Mutating a nanobody against a DUF3227 domain-containing protein

A phenylalanine on a helix of the target presented its ring to several nanobody side chains at once. The target was a DUF3227 domain-containing protein from a Candidatus Bathyarchaeota archaeon, and the binder was a nanobody of 116 residues. Every structure and binding effect described here was computed rather than measured.

Target sequence: MLMNENWRSVKEEKMHRLNRLLLKAIHESLDFGEVIIRFIELNSSIRKDEIVYNPGAFAREMEKIFGVSSAIMLEAIVKRLYTNLGIKIENKKRSFQEYIIEAAKSIV

Starting nanobody: EVQLVESGGGQVETGGSLRLSCQASGSVFSIFLMAWFRQRPGKEREFVATILSRTGTTTYGSSVKGRFTISRDNAKSTVYLQMNSLKPEDTAVYYCYAISLFGKSWGQGTQVTVSS

Predicted complex (target, then binder):
């Protein structure tokens, strides 16, 4: 039980830290980041402190707002996130969700 | 860039109505979203209403839902805020806001005063 609780706590802290870093990357990439996150919270079930648990849903909400321009914005967010984590972006095309999943595997 | 100019503020009695306008200029075709925020005396700036350019989807703050309506006239690059059933607590500076390809833009604000 104690080892199980500690393992769950480590995983939870890892994901919370990733989400804080993702929020930071959003604000660094988009000067309107705070307002758009607020808008998404009001118009969807997405909470700002839980984006990393369903990054595909976040990407879909961005697309509803920005259309094709969402792709460039999401790419900028990923690049900022990976730079802040010290992780290299592989020369492969991936979705926003896939990049967030890979980032989660790479953090401690 | 995008520039925003609000108009239509003024003084009105409790229960009255007022319509604010926000005219956008510059790179108006790059606008994704327009919104109204307000700053009540002694308070931080707060969200009032939003309209998306792509879908026309609107969202309202809980304190104004049912009383205020955001709408747009794309031909004039203008967004409106119809404010009905006004209360003294609606007294504030109202700011127009836009998100575009060039980032965020704020208007200069227009004063709304609701008297008893």

Residues are numbered sequentially along each chain, not by an antibody scheme. That phenylalanine, target Phe39, initially met binder Leu33 from CDR1 and Thr50 and Leu52 from CDR2. The binder's framework rested against target Val35 and Leu42, while its CDR3 reached target Asp31, Phe32, Ile36 and Phe66. Each mutant was made from the current lead and compared with it, beginning with the starting nanobody.

For Leu33→Ile + Arg54→Glu + Thr59→Ile, the model expected binding to fall sharply. In the current lead, Leu33 touched target Phe39, Arg54 hydrogen-bonded to the backbone of target Lys64, and Thr59 hydrogen-bonded to target Asn43. The mutant could not be placed reliably on the target. Neither glutamate nor isoleucine can donate a side-chain hydrogen bond, which may have mattered, but no single mutation could be blamed.

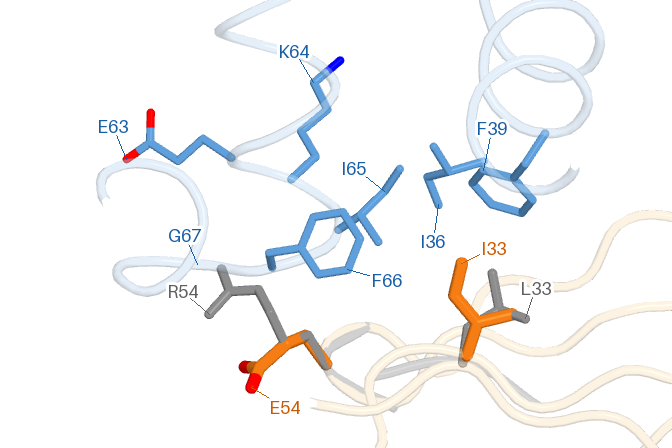
Arg54→Glu and Leu33→Ile laid onto the earlier pose, with old side chains gray, new ones orange, and target residues including Phe39 and Lys64 blue. Throughout, dashed lines are the polar contacts of just the one model drawn; the description keeps to bonds found in a majority of the models.

The Leu52→Val + Leu101→Ile mutant had improved predicted binding and became the current lead. The shorter Val52 kept leucine's contacts with target Phe39 and Ile65, and binder Thr59 now reached Phe39 too. In CDR3, Ile101 gave up a faint contact with target Ser69. A smaller residue at 52 may have let CDR2 settle closer, although the two mutations were not separated here.

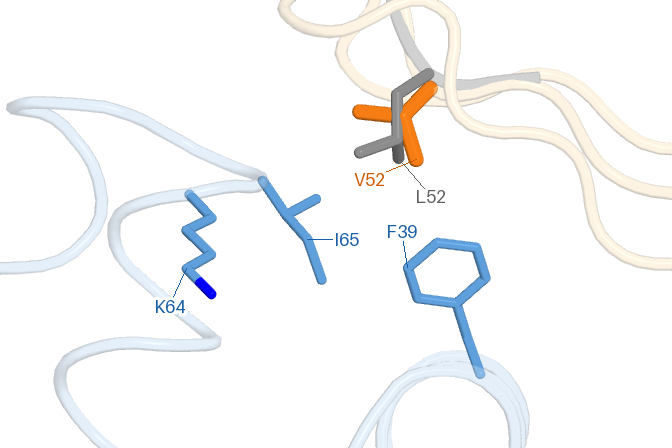
Leu52→Val beside target Phe39, Lys64 and Ile65.

With Gly103→Lys in the binder, affinity was predicted to hold about steady, and the mutation was not kept. Lysine, like glycine, only grazed target Asp31 and Phe32. Nearby, binder Ile101 reached target Met73, and binder Phe102 gained contact with target Leu30 and a backbone hydrogen bond with Asp31. These extra contacts brought no clear benefit.

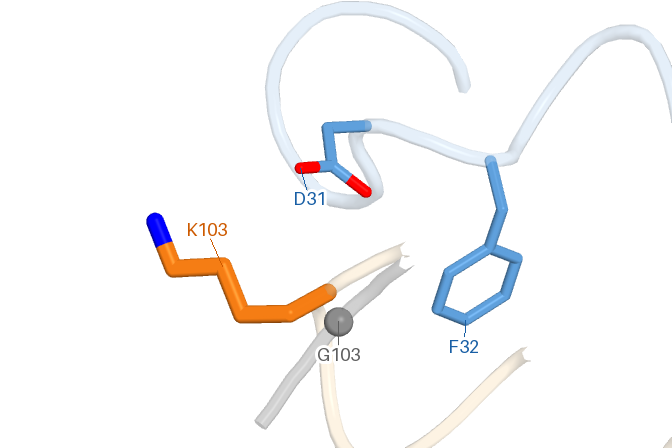
Gly103→Lys beside target Asp31 and Phe32.

The next change was Lys104→Pro, and the predicted outcome was a steep decline in binding. Lys104 had rested against target Asp31 and hydrogen-bonded to it through its own backbone. Proline lacks an amide hydrogen and restricts backbone shape, either of which could explain why no dependable complex emerged.

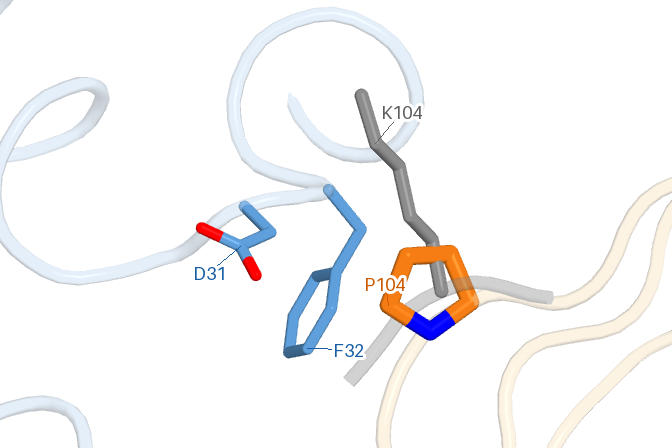
Lys104→Pro beside target Asp31 and Phe32.

When Phe32→Leu + Leu33→Asn was evaluated, the result was modelled as a much looser binder than the current lead. Binder Phe32 had lain against target Phe66, Ser69 and Met73, and Leu33 against target Phe39. The mutant had no convincing placement. Removing a ring and putting a polar amide beside a hydrophobic surface probably weakened CDR1's fit.

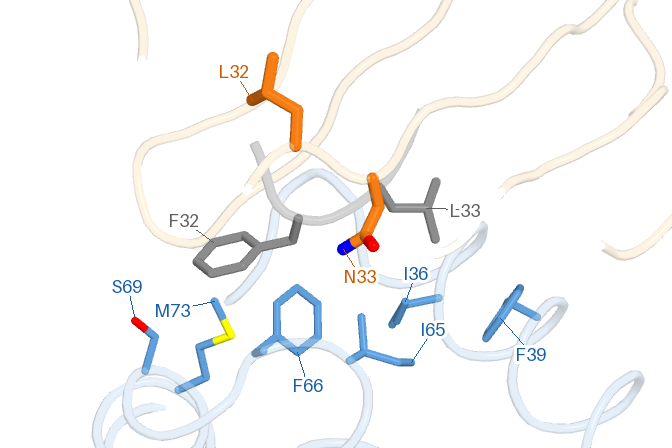
Leu33→Asn and Phe32→Leu laid onto the earlier pose, near target Phe39, Phe66 and Met73.

For Val52→Phe + Thr57→Arg + Lys104→Gly, binding was expected to drop heavily. Val52 had fitted against target Phe39 and Ile65, Thr57 had skimmed target Phe39 and Asn43, and Lys104 had held target Asp31. Crowding in CDR2 and added flexibility in CDR3 were both plausible causes, but the mutant's position was too uncertain to tell.

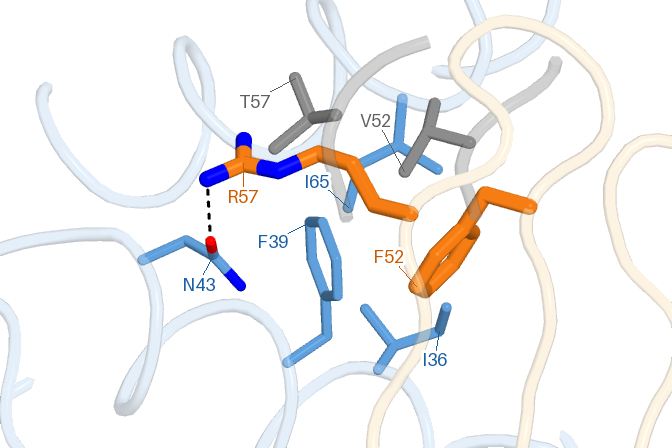
Val52→Phe and Thr57→Arg near target Phe39, Asn43 and Ile65.

In predicted binding, the Phe32→Tyr + Arg54→Met mutant was severely impaired. Tyr32 preserved the ring's contacts with target Phe66, Ser69 and Met73 and added a hydrogen bond to Ser69. Met54 still touched target Gly67 but lost arginine's contact with Phe66 and its bond to the Lys64 backbone. That loss seemed the likelier cause, although a partly buried tyrosine hydroxyl can also carry a cost.

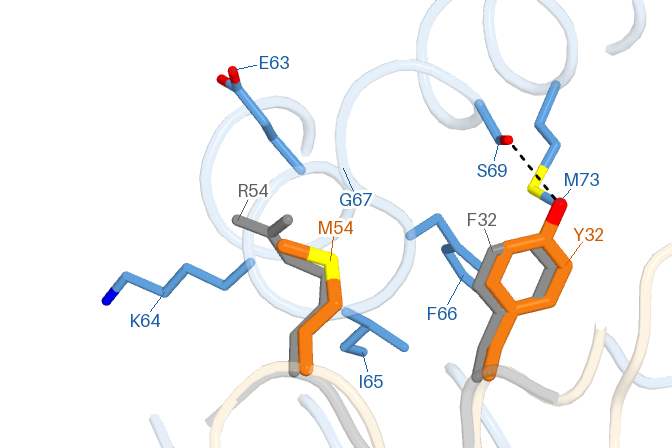
Phe32→Tyr and Arg54→Met near target Lys64, Phe66, Gly67 and Ser69.

With the binder carrying Phe32→Gln + Thr59→Gln, computed affinity fell a long way. Binder Phe32 had covered target Phe66 and Met73, while Thr59 had touched target Phe39 and Leu42 and bonded to Asn43. No trustworthy arrangement was found for the mutant. Flexible, polar glutamine may have been a poor substitute for the flat ring, the compact threonine, or both.

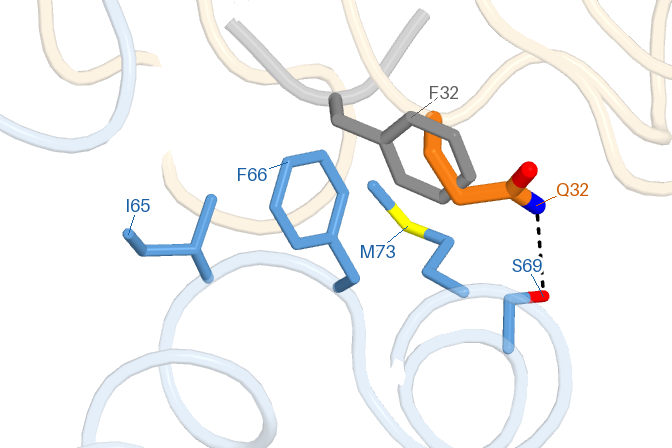
Phe32→Gln near target Phe66, Ser69 and Met73.

A single change was then made, Thr50→Tyr, and the predicted outcome was an improvement, making this mutant the current lead. Threonine had simply touched target Phe39, whereas tyrosine also hydrogen-bonded to its backbone. Binder Ala35, Phe37 and Phe47 gained contact with Phe39 as Val52 and Thr59 lost it, and Arg54 drew away from target Phe66. The gain plausibly came from surrounding the target's ring with aromatic neighbours while supplying a hydroxyl for a polar partner.

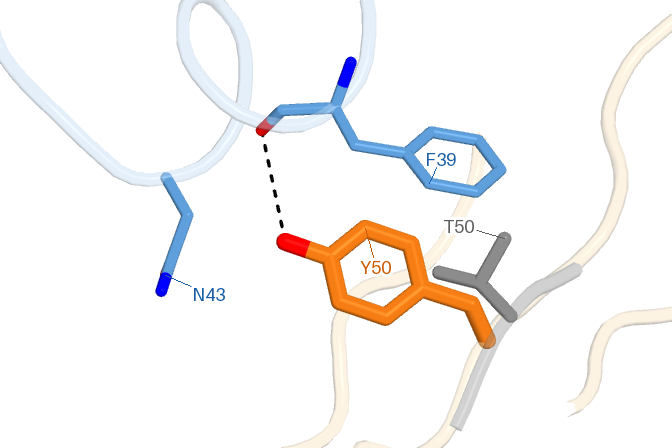
Thr50→Tyr beside target Phe39 and Asn43.

On evaluation, Ser100→Thr + Gly103→Lys + Lys104→Arg gave a far weaker predicted binder than the current lead. Thr100 brushed target Phe32, where serine had made no lasting contact, and Lys103 stayed at the fringe. Arg104 retained the backbone bond to target Asp31 and also leaned on target Phe32. Binder Ile101 and Phe102 gained contacts, while Ala35 lost target Phe39. The contacts did not explain so large a fall.

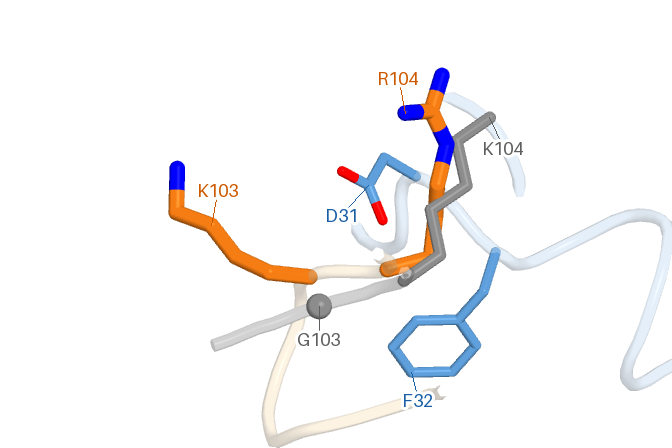
Lys104→Arg and Gly103→Lys beside target Asp31 and Phe32.

For Ser100→Thr + Lys104→Arg, the model expected binding to fall. Thr100 again brushed target Phe32, and Arg104 kept lysine's contacts while adding a hydrogen bond to the backbone of target Asp31. Elsewhere, binder Ala35, Phe37 and Phe47 all lost target Phe39, although Tyr50, Val52 and Arg54 gained target Val35, Phe39 and Phe66, respectively. The CDR3 mutations may have shifted the framework away from Phe39.

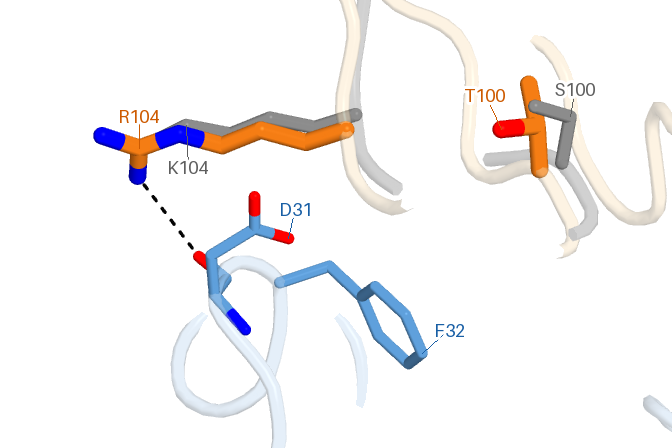
Lys104→Arg and Ser100→Thr beside target Asp31 and Phe32.

As for the Arg54→Leu mutant, its modelled binding was greatly impaired. Arginine had lain against target Gly67 and bonded to the Lys64 backbone, and without it the binder found no reliable position. Carbonyls near the end of a helix suit a long, positively charged hydrogen-bond donor, a role leucine cannot fill. This isolated mutation suggested that losing Arg54 had also hurt the earlier glutamate and methionine mutants.

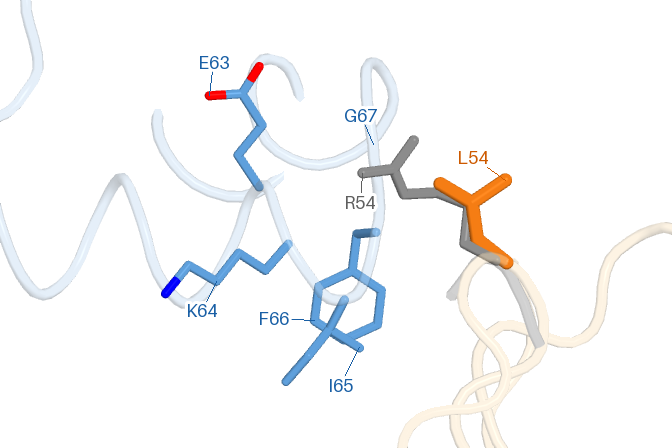
Arg54→Leu laid onto the earlier pose, near target Glu63, Lys64 and Gly67.

With Ile101→Leu, affinity was expected to stay about level, and the current lead was retained. Isoleucine had made no consistent contact, and the restored leucine only skimmed target Ser69. This hinted that Leu52→Val had supplied the earlier gain, although the binder had since acquired Tyr50.

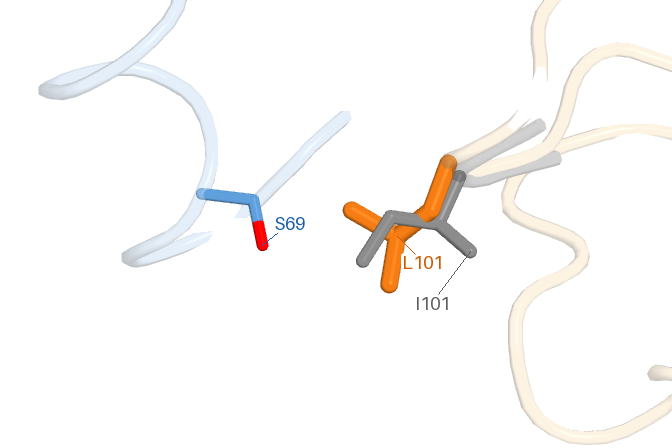
Ile101→Leu beside target Ser69.

The binder next received Ser100→Thr + Ile101→Leu + Gly103→Lys, and the computed outcome was an improvement, so all three were carried forward. Thr100 lightly touched target Phe32, Leu101 settled against target Met73, and Lys103 made fuller contact with target Asp31 than glycine had. Binder Tyr50 gained a hydrogen bond to target Asn43, Arg54 gained one to the backbone of target Glu63, and Phe102 reached target Leu30, though Ala35 lost target Phe39.

Leucine suits a methionine neighbour, and lysine complements aspartate, yet each mutation had been roughly neutral alone. The benefit may have depended on the combination, or on Thr100, which was never tested singly. Its presence here also made Arg104 the likelier problem in the earlier Thr100 mutants.

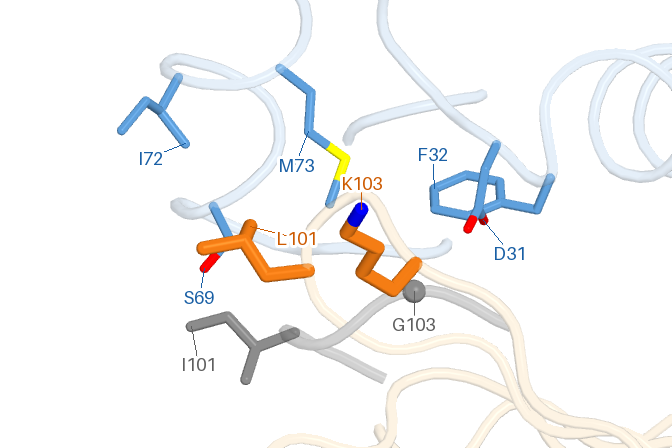
Gly103→Lys and Ile101→Leu near target Asp31, Phe32 and Met73.

When Val52→Ile + Arg54→Lys + Phe102→Arg was assessed, it was predicted to bind far more loosely than the current lead. Phe102 had nestled among target Leu30, Ile72, Met73 and Ala76, with a backbone-to-backbone bond to Asp31. Arg102 exchanged all this for a hydrogen bond to the backbone of target Ser29. Lys54 lost the bonds to target Glu63 and Lys64, and Ile52 touched target Phe39 instead of Ile65. The framework's contacts with Phe39 also disappeared. A charge seemed ill suited to the hydrophobic patch, but the lost bonds at 54 could have mattered as much.

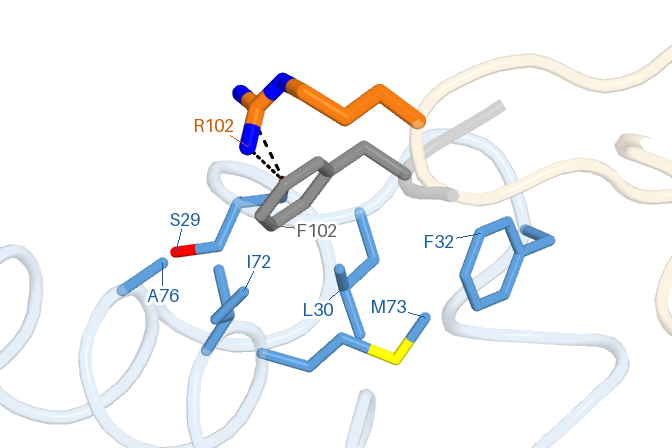
Phe102→Arg near target Ser29, Leu30, Ile72, Met73 and Ala76.

For Phe102→Pro, the model anticipated a large fall in binding. Proline left the hydrophobic patch, lost the backbone bond and merely grazed target Asp31 and Phe32. Binder Leu101 picked up target Phe32 and Phe66, but binder Phe32, Tyr50 and Lys103 lost their links to target Met73, Asn43 and Asp31, respectively. Phe102 appeared to anchor the loop through its ring, its backbone, or both.

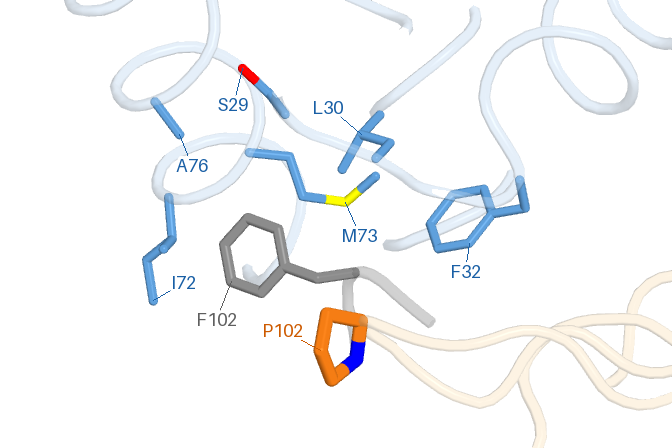
Phe102→Pro near target Leu30, Phe32, Ile72 and Met73.

With Thr55→Leu + Ile99→Asn + Phe102→Ser, the binder's predicted affinity dropped steeply. Thr55 had scarcely reached target Lys64, but Ile99 had sat against target Phe32 and Phe66, and Phe102 had covered the patch around target Leu30. The mutant could not be positioned with confidence, probably because smaller polar residues had replaced hydrophobic ones in CDR3.

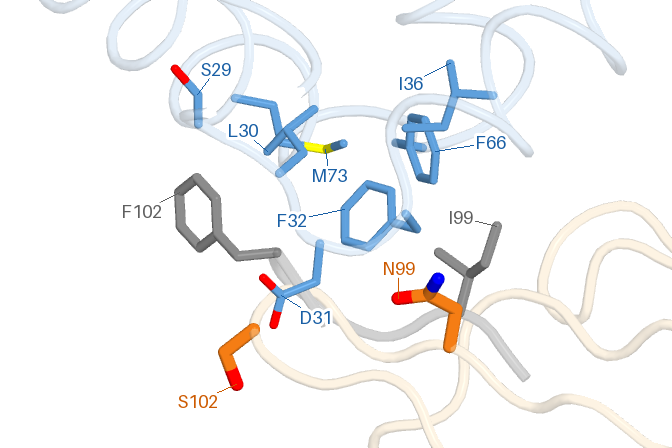
Phe102→Ser and Ile99→Asn near target Leu30, Phe32, Phe66 and Met73.

The change Ile99→Leu was made alone, and the predicted outcome was a large decline. Leucine kept isoleucine's contact with target Phe32 but lost target Phe66. The two side chains match in size and differ in where they branch, so bridging these rings apparently required a particular shape as well as hydrophobicity.

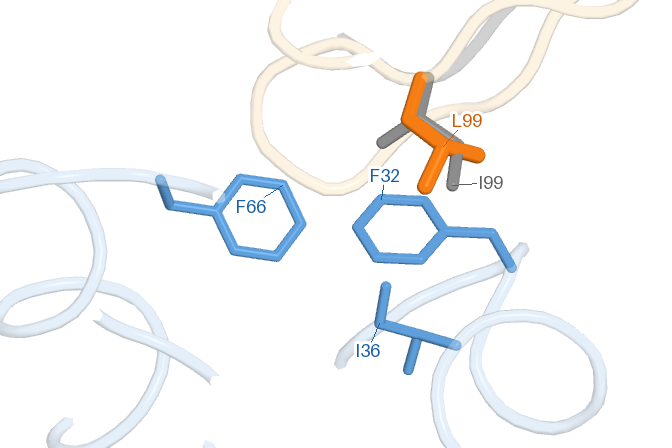
Ile99→Leu near target Phe32, Ile36 and Phe66.

The best design overall carried Thr50→Tyr + Leu52→Val + Ser100→Thr + Gly103→Lys, with position 101 back at its original leucine. It was predicted to bind far better than the starting nanobody, and its interface was modelled with confidence.

Final nanobody: EVQLVESGGGQVETGGSLRLSCQASGSVFSIFLMAWFRQRPGKEREFVAYIVSRTGTTTYGSSVKGRFTISRDNAKSTVYLQMNSLKPEDTAVYYCYAITLFKKSWGQGTQVTVSS

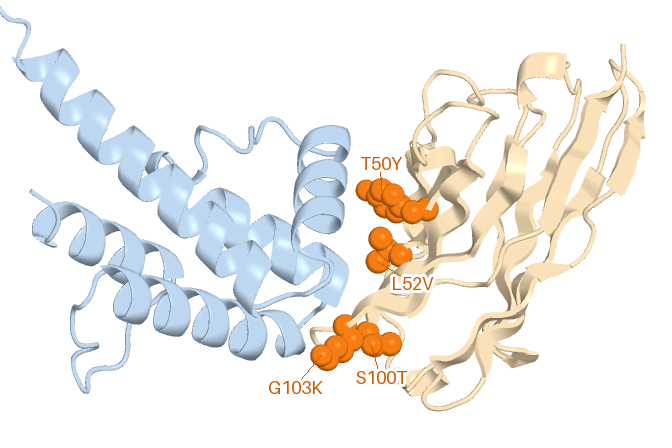
The whole final complex, with the target pale blue, the binder pale orange, and side chains that differ from the start as orange spheres.

Against this target, the predictions favored closely fitted hydrophobic side chains bordered by hydrogen bonds. Around target Phe39, that meant binder Leu33 and the rings of Phe37, Phe47 and Tyr50, with a compact Val52 against target Ile65 and the hydroxyls of Tyr50 and Thr59 bonded to target Asn43. On the neighbouring surface, they favored binder Phe32 over target Phe66 and Met73, the beta-branched Ile99 between target Phe32 and Phe66, and Phe102 among target Leu30, Ile72, Met73 and Ala76. At the polar edges, they favored Arg54 for the target's Glu63 and Lys64 backbone and Lys104 for target Asp31, with Thr100, Leu101 and Lys103 taken as a set.

The predictions disfavored replacing binder Arg54, placing proline at 102 or 104, and even exchanging isoleucine for leucine at 99. Polar residues at binder positions 32, 33, 99 and 102, a bulky ring at 52 and arginine at 104 also fared poorly, though each was seen only alongside other mutations.